# Side-chain replacements in a nanobody against a molybdopterin synthase sulfur carrier subunit

The surface covered by the nanobody was largely helical, with adjoining loops and a small piece of strand, and it mixed acidic, polar and hydrophobic side chains. It belonged to the molybdopterin synthase sulfur carrier subunit of a Vulcanimicrobiota bacterium.

Target sequence: MRRISSDEAHGFPPDVWYMLEPNMKVTVRFFASHREATGCASYGADVPHGACAADVLSQLCETFPRLQPLAHNAAFAINQTQVAPASPLHDGDELAVLPPMAGG

Starting nanobody: QVQLVESGGALVQPGGSLRLSCAASGFLLFPLRVRWYRQAPGKEREWVAGMRGMLGRTSYEDSVKGRFTISRDDARNTVYLQMNSLKPEDTAVYYCNVRAGGEYWGQGTQVTVSS

Predicted structure:
Amino acid sequence: MRRISSDEAHGFPPDVWYMLEPNMKVTVRFFASHREATGCASYGADVPHGACAADVLSQLCETFPRLQPLAHNAAFAINQTQVAPASPLHDGDELAVLPPMAGG
Amino acid sequence: QVQLVESGGALVQPGGSLRLSCAASGFLLFPLRVRWYRQAPGKEREWVAGMRGMLGRTSYEDSVKGRFTISRDDARNTVYLQMNSLKPEDTAVYYCNVRAGGEYWGQGTQVTVSS
Repeated sequence: MRRISSDEAHGFPPDVWYMLEPNMKVTVRFFASHREATGCASYGADVPHGACAADVLSQLCETFPRLQPLAHNAAFAINQTQVAPASPLHDGDELAVLPPMAGG
Repeated sequence: QVQLVESGGALVQPGGSLRLSCAASGFLLFPLRVRWYRQAPGKEREWVAGMRGMLGRTSYEDSVKGRFTISRDDARNTVYLQMNSLKPEDTAVYYCNVRAGGEYWGQGTQVTVSS
């Protein structure tokens, strides 16, 4: 038996808390090696309010373990504008996870 | 293959400090959300602290804020829990937890705060 009702704030971490409440929806787009690692070009993610681009990728690494080695060098765009990893998302945003800039 | 190993638990006097380690093998901790839990005798397992992914944002249960600090060493693929100003009520088995295609726990490390 879990402590859910009025004890939620005491017994659950903040990042587990959002899984009990409605989240915002973000469409994630994958390219190149990220698309290969997930097996999809587009993915609908439920993420906590206040999440930034890097938070979403971290959550996706739980769903798609093959993204893990690719996370360190990922670049991001929100609604087709390249952004820093700490850039906040809003409900309905599109997040592109992009390969690193330099050729390697 | 995939493994988490906690270490650093010990018997310590009230007011003392300990540093717990959670070392991972078979996967990278850097992009993952890492969580510390504890379970005292006769109590349910409770969340203590967490680190949210690659930016290293941290969160803490109210009773440990200001006393406990979670940190990460990416080169060693290890997350730490620095515990300062320890109290008898901090006595518990401490566990780290990640999700990486499945949910993984270590076997725990015992912290005992007693005179």

All structures and effects on binding were computed, and none was measured. Residues were numbered sequentially along each chain, not by an antibody scheme. Each candidate was made from, and compared with, the best design so far, called the working design.

## P to Y at position 31 and R to K at position 57

With P to Y at position 31 in CDR1 and R to K at position 57 in CDR2, the complex was predicted to be less stable. Neither this candidate nor the starting nanobody could be placed reliably on the target, so no contacts explained the difference. The starting design was retained.

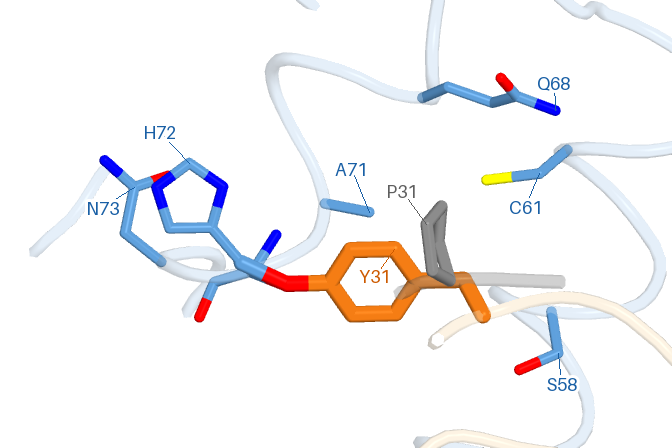
P to Y at position 31, with the old side chain in gray, the new one in orange and target residues, including S58, C61 and Q68, in blue. Dashes in these pictures mark polar contacts in a single prediction; some don't hold up in repeat predictions, and the text doesn't count them.

## G to D at position 53

The candidate with G to D at position 53 in CDR2 was predicted to bind more favorably, and it became the working design. The binder now had a credible pose, with its D53 against target D55. Neighboring carboxylates normally repel, so this contact did not account for the gain.

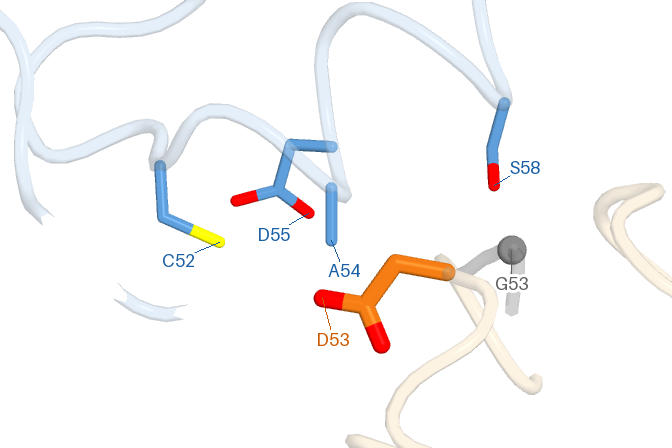
G to D at position 53, with target A54, D55 and S58.

## R to K at position 33 and R to T at position 99

Under R to K at position 33 in CDR1 and R to T at position 99 in CDR3, predicted affinity fell sharply. Binder R33 had rested on target Q59 and binder R99 on target E62, and without them no dependable pose emerged. Losing positive charge beside a glutamate may have contributed, but the replacements were not separated. Both were discarded.

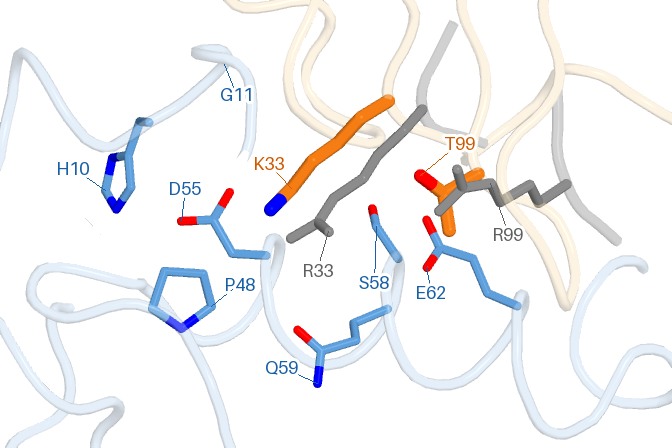
R to K at position 33 and R to T at position 99, with target Q59 and E62.

## D to N at position 53 and A to P at position 100

Once the binder acquired D to N at position 53 and A to P at position 100 in CDR3, the modelled complex was more stable, and both were carried forward. N53 lay against target A54 and D55 and hydrogen-bonded to the latter, plausibly because a neutral amide can donate to a carboxylate that aspartate would repel. P100, like the alanine, only grazed the surface around target P65.

The pose also shifted. Binder R33 reached target S58 and formed a salt bridge with target E62, binder M54 met target F76, and binder L32 left target C61. Neither replacement could be credited alone.

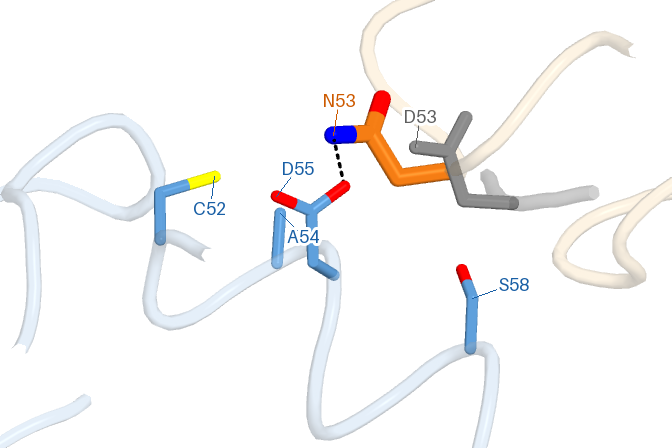
D to N at position 53, with target A54 and D55.

## F to L at position 30 and L to A at position 55

The candidate with F to L at position 30 in CDR1 and L to A at position 55 in CDR2 was computed to bind far less favorably and was dropped. F30 had touched target A71 and H72, with a backbone hydrogen bond to target Q68, while L55 had covered target A54, P85 and A86. The new pose was uncertain. Alanine may have been too small for that nonpolar patch, although either replacement could have been responsible.

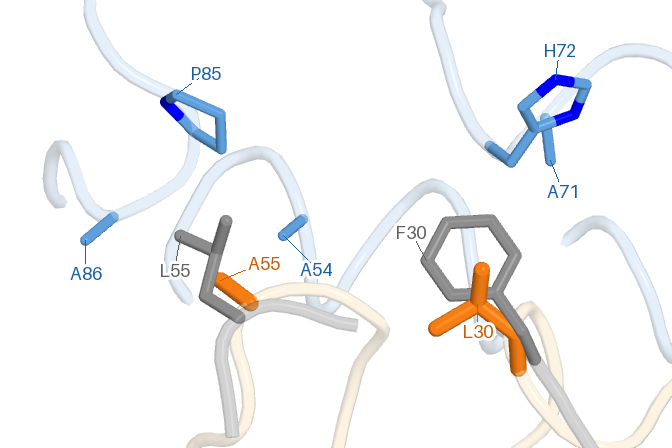
F to L at position 30 and L to A at position 55, with target A54, H72 and P85.

## R to A at position 99

Under R to A at position 99, computed affinity went down, so arginine was kept. It had leaned on target E62, which alanine scarcely reached. Binder R33 also lost target S58, although binder L32 gained target C61 and framework W47 of the binder gained target D15. A long, positive side chain appeared to suit this acidic spot.

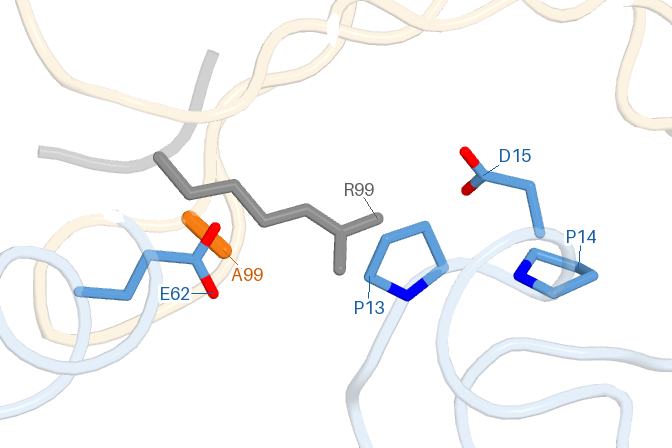
R to A at position 99, with target D15 and E62.

## G to D at position 50 and R to G at position 52

With G to D at position 50 and R to G at position 52, both in CDR2, the complex was expected to be less stable, and the pair was rejected. Position 50 made no lasting contact in either form, whereas removing R52 broke a salt bridge to target D55. The binder shifted, bringing its L32 to target C61 and its R57 to target D55 but pulling its R33 from target S58, Q59 and E62. The lost bridges were a likely cause, though an effect of the added aspartate could not be excluded.

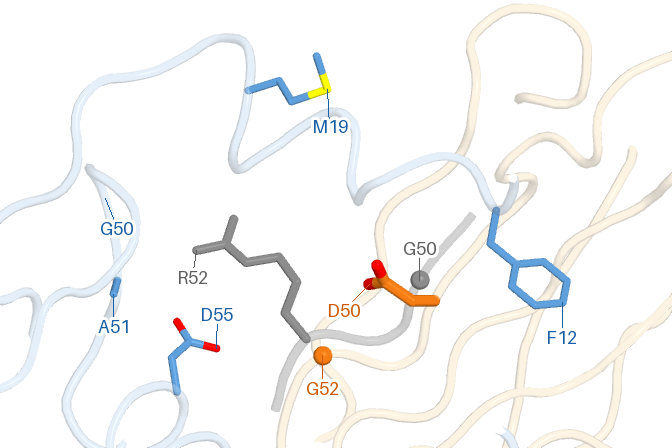
G to D at position 50 and R to G at position 52, with target F12, M19 and D55.

## P to V at position 31 and E to D at position 103

The candidate with P to V at position 31 and E to D at position 103 in CDR3 was predicted to bind more favorably, and it became the working design. V31 kept the backbone hydrogen bond to target S58 and the packing against target Q68 and A71, but not against C61. Position 103 had no persistent contact before or after.

Binder F30 lost its links to target Q68 and A71, and binder R33 lost its salt bridge with target E62. The contacts therefore left the improvement unexplained.

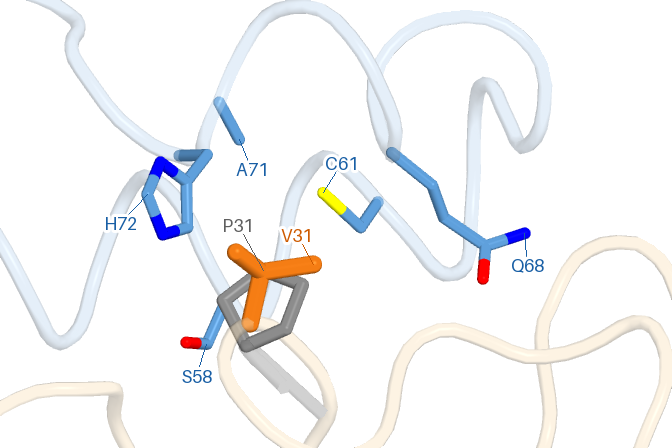
P to V at position 31, with target S58, Q68 and A71.

## R to E at position 33 and P to L at position 100

Under R to E at position 33 and P to L at position 100, predicted affinity dropped steeply, and neither was kept. R33 had lain against target W17 and Q59, whereas E33 put a negative charge near target E62, probably causing repulsion. L100 touched target Q68 as well as P65. As the pose moved, binder V31 and L32 met target C61, while binder R52 and N53 lost their packing against target W17 and D55, respectively.

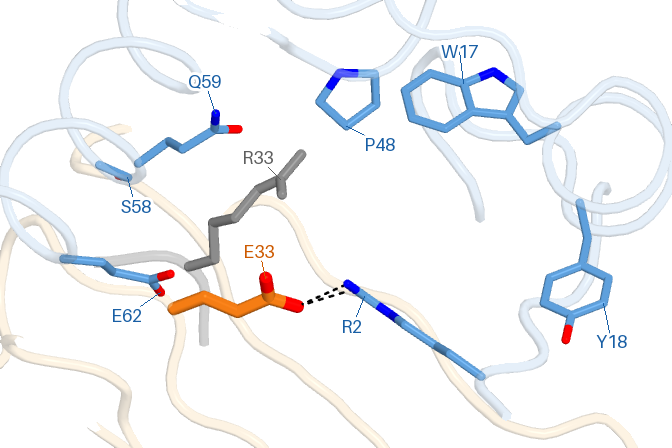
R to E at position 33, with target W17, Q59 and E62.

## L to H at position 32 and D to L at position 103

With L to H at position 32 in CDR1 and D to L at position 103, the modelled complex was much less stable, and the working design stood. The candidate had no well-defined placement. Because L32 had contacted target Q68 and D103 had no steady partner, the polar histidine ring was the likelier cause, though it was not tested alone.

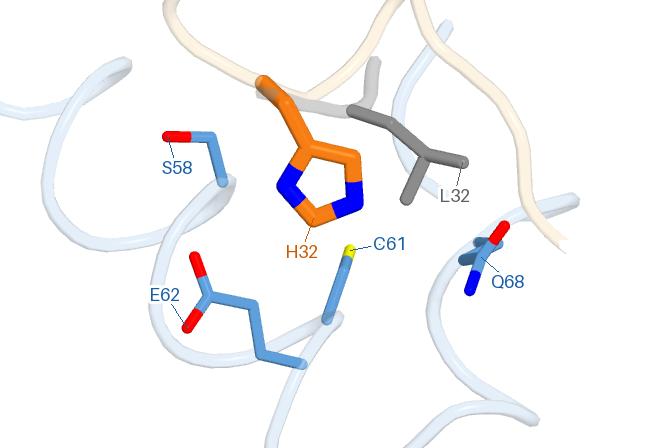
L to H at position 32, with target C61 and Q68.

## P to L at position 100

The candidate with only P to L at position 100 was expected to bind less favorably, so proline stayed. Leucine kept the contact with target P65 and added target Q68, so proline's advantage may have come from stiffening CDR3. The loss was smaller than when R to E at position 33 accompanied it, implicating the charge reversal in that larger decline.

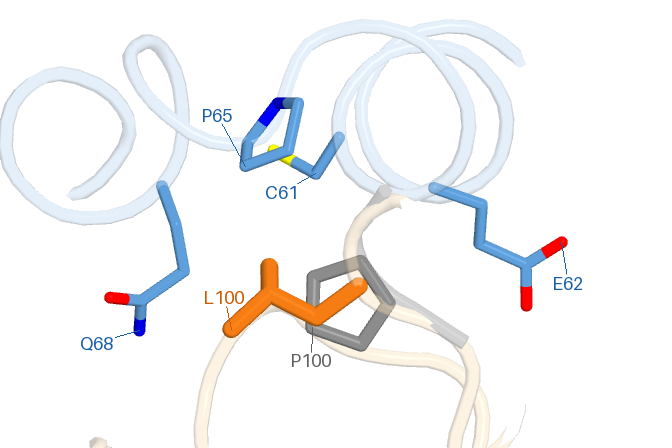
P to L at position 100, with target P65 and Q68.

## F to W at position 30

Under F to W at position 30, computed affinity went down greatly, and the replacement was discarded. Both rings sat against target H72, so the contacts gave no explanation. The bulkier indole may have been harder to accommodate.

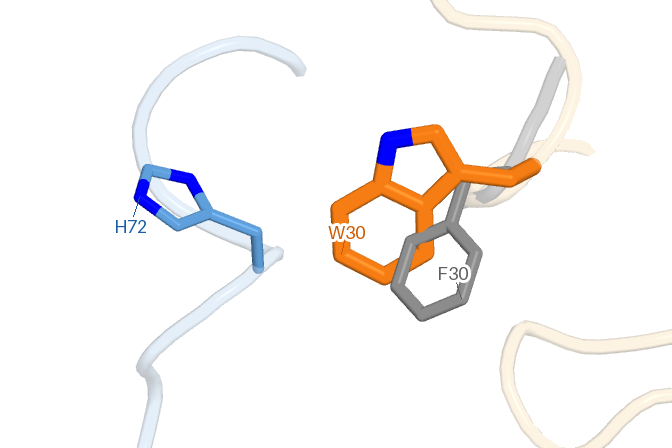
F to W at position 30, with target H72.

## L to Y at position 32 and R to Q at position 33

Given L to Y at position 32 and R to Q at position 33, the complex was predicted to be far less stable, and both were set aside. L32 had met target Q68, and R33 target W17 and Q59, but the candidate could not be positioned with confidence. Added bulk, lost charge or both could have disturbed this stretch of CDR1.

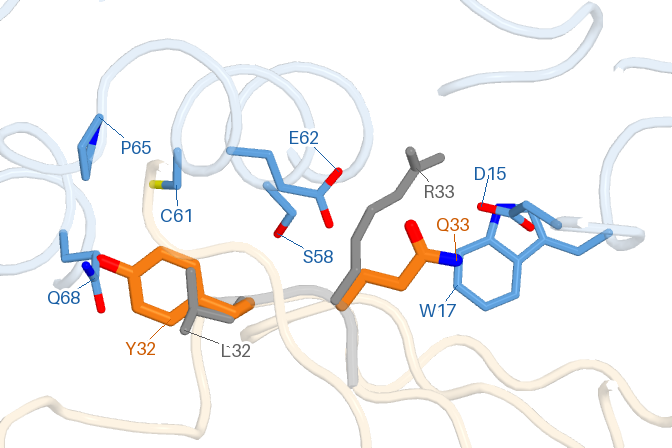
L to Y at position 32 and R to Q at position 33, laid onto the earlier design's pose, with target W17, E62 and Q68.

## R to I at position 35 and N to T at position 53

The candidate with R to I at position 35 in CDR1 and N to T at position 53 was computed to bind much less favorably and was rejected. R35 had formed salt bridges with target D15 and E62 and touched target W17, while N53 had hydrogen-bonded to target D55. No reliable pose remained. Isoleucine cannot form salt bridges and threonine has less reach than asparagine, so either loss may have mattered.

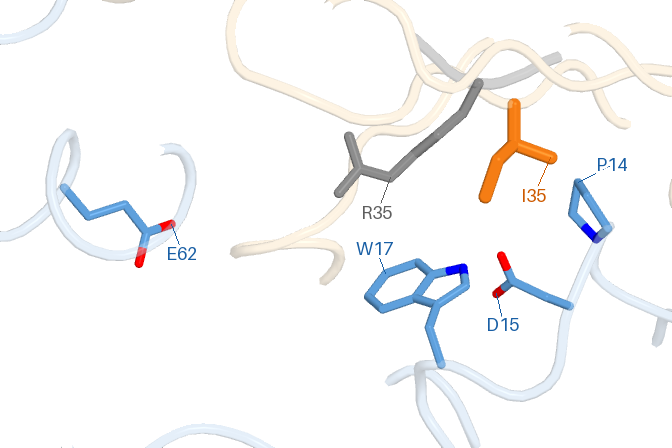
R to I at position 35, with target D15, W17 and E62.

## L to K at position 32 and R to K at position 33

Under L to K at position 32 and R to K at position 33, predicted affinity fell heavily, and the working design was unchanged. The packing against target Q68, W17 and Q59 gave way to an uncertain pose. Keeping a positive charge at position 33 was thus insufficient, at least with another lysine beside it.

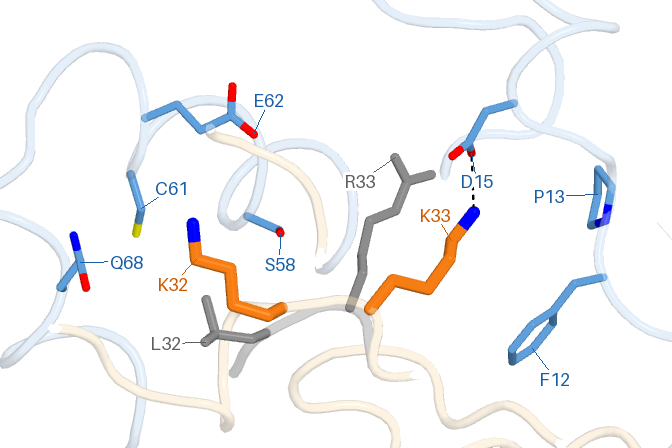
L to K at position 32 and R to K at position 33, with target C61, E62 and Q68.

## F to K at position 30

When the binder acquired F to K at position 30, the modelled complex became more stable, and lysine was carried forward. It lay against target H72, as phenylalanine had, so no new contact explained the gain. Together with the tryptophan result, this suggested that a slender, flexible chain with a polar tip suited the site better than a ring.

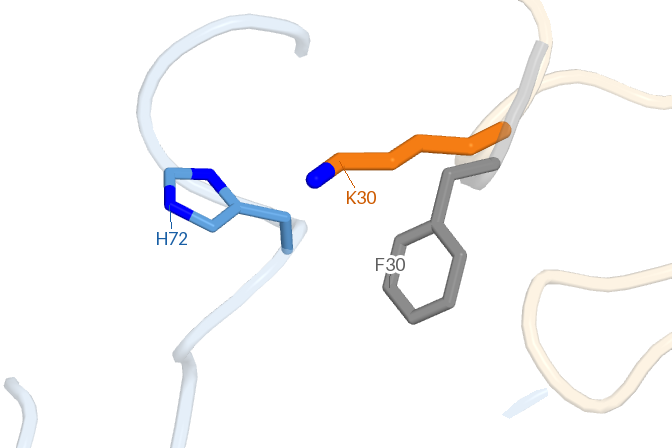
F to K at position 30, with target H72.

## L to M at position 32

The candidate with L to M at position 32 was predicted to bind far less favorably, so leucine was retained. Methionine reached target C61 and E62 in addition to Q68, and binder R35 and Y37 gained packing against target D15 and P13, respectively. However, binder L28 lost its backbone hydrogen bond and packing with target Q68, and binder K30 left target H72. The longer side chain may have displaced the preceding part of CDR1.

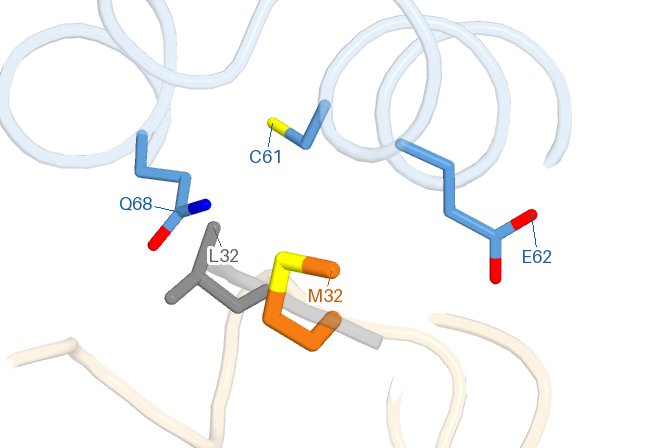
L to M at position 32, with target C61, E62 and Q68.

## The accumulated replacements

The best design carried F to K at position 30, P to V at position 31, G to N at position 53, A to P at position 100 and E to D at position 103. It was predicted to bind far more favorably than the starting nanobody, through a confidently modelled interface.

Final sequence: QVQLVESGGALVQPGGSLRLSCAASGFLLKVLRVRWYRQAPGKEREWVAGMRNMLGRTSYEDSVKGRFTISRDDARNTVYLQMNSLKPEDTAVYYCNVRPGGDYWGQGTQVTVSS

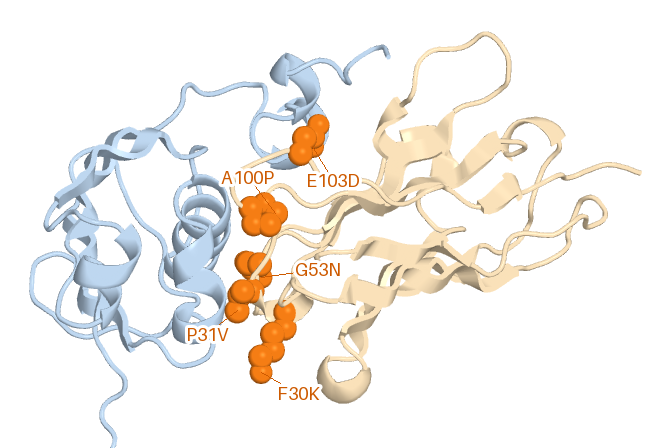
The whole final complex, with the target in pale blue, the binder in pale orange and side chains that differ from the start as orange spheres.

The predictions favored positive side chains and hydrogen-bond donors opposite the target's acidic residues. Target E62 formed a salt bridge with binder R35, packed with binder R33 and R99, and shared a backbone hydrogen bond with binder G101. Binder R33 also hydrogen-bonded to target Q59. Target D55 was held by a salt bridge from binder R52 and a hydrogen bond from binder N53.

Around these contacts, the favored binder placed V31 against target C61, Q68, A71 and H72, L28 and L32 against target Q68, K30 against target H72, and P100 against target P65. Its hydrophobic M54 and L55 together covered target A54, F76, P85 and A86, and its framework W47 met target F12 and V16.

Single replacements in the binder argued against tryptophan at position 30, methionine at 32, alanine at 99 and leucine at 100, even where contacts were added. With less certainty, because the evidence came from pairs, the predictions also favored avoiding an acid at position 33 and keeping leucine at 55 and arginine at 33, 35 and 52.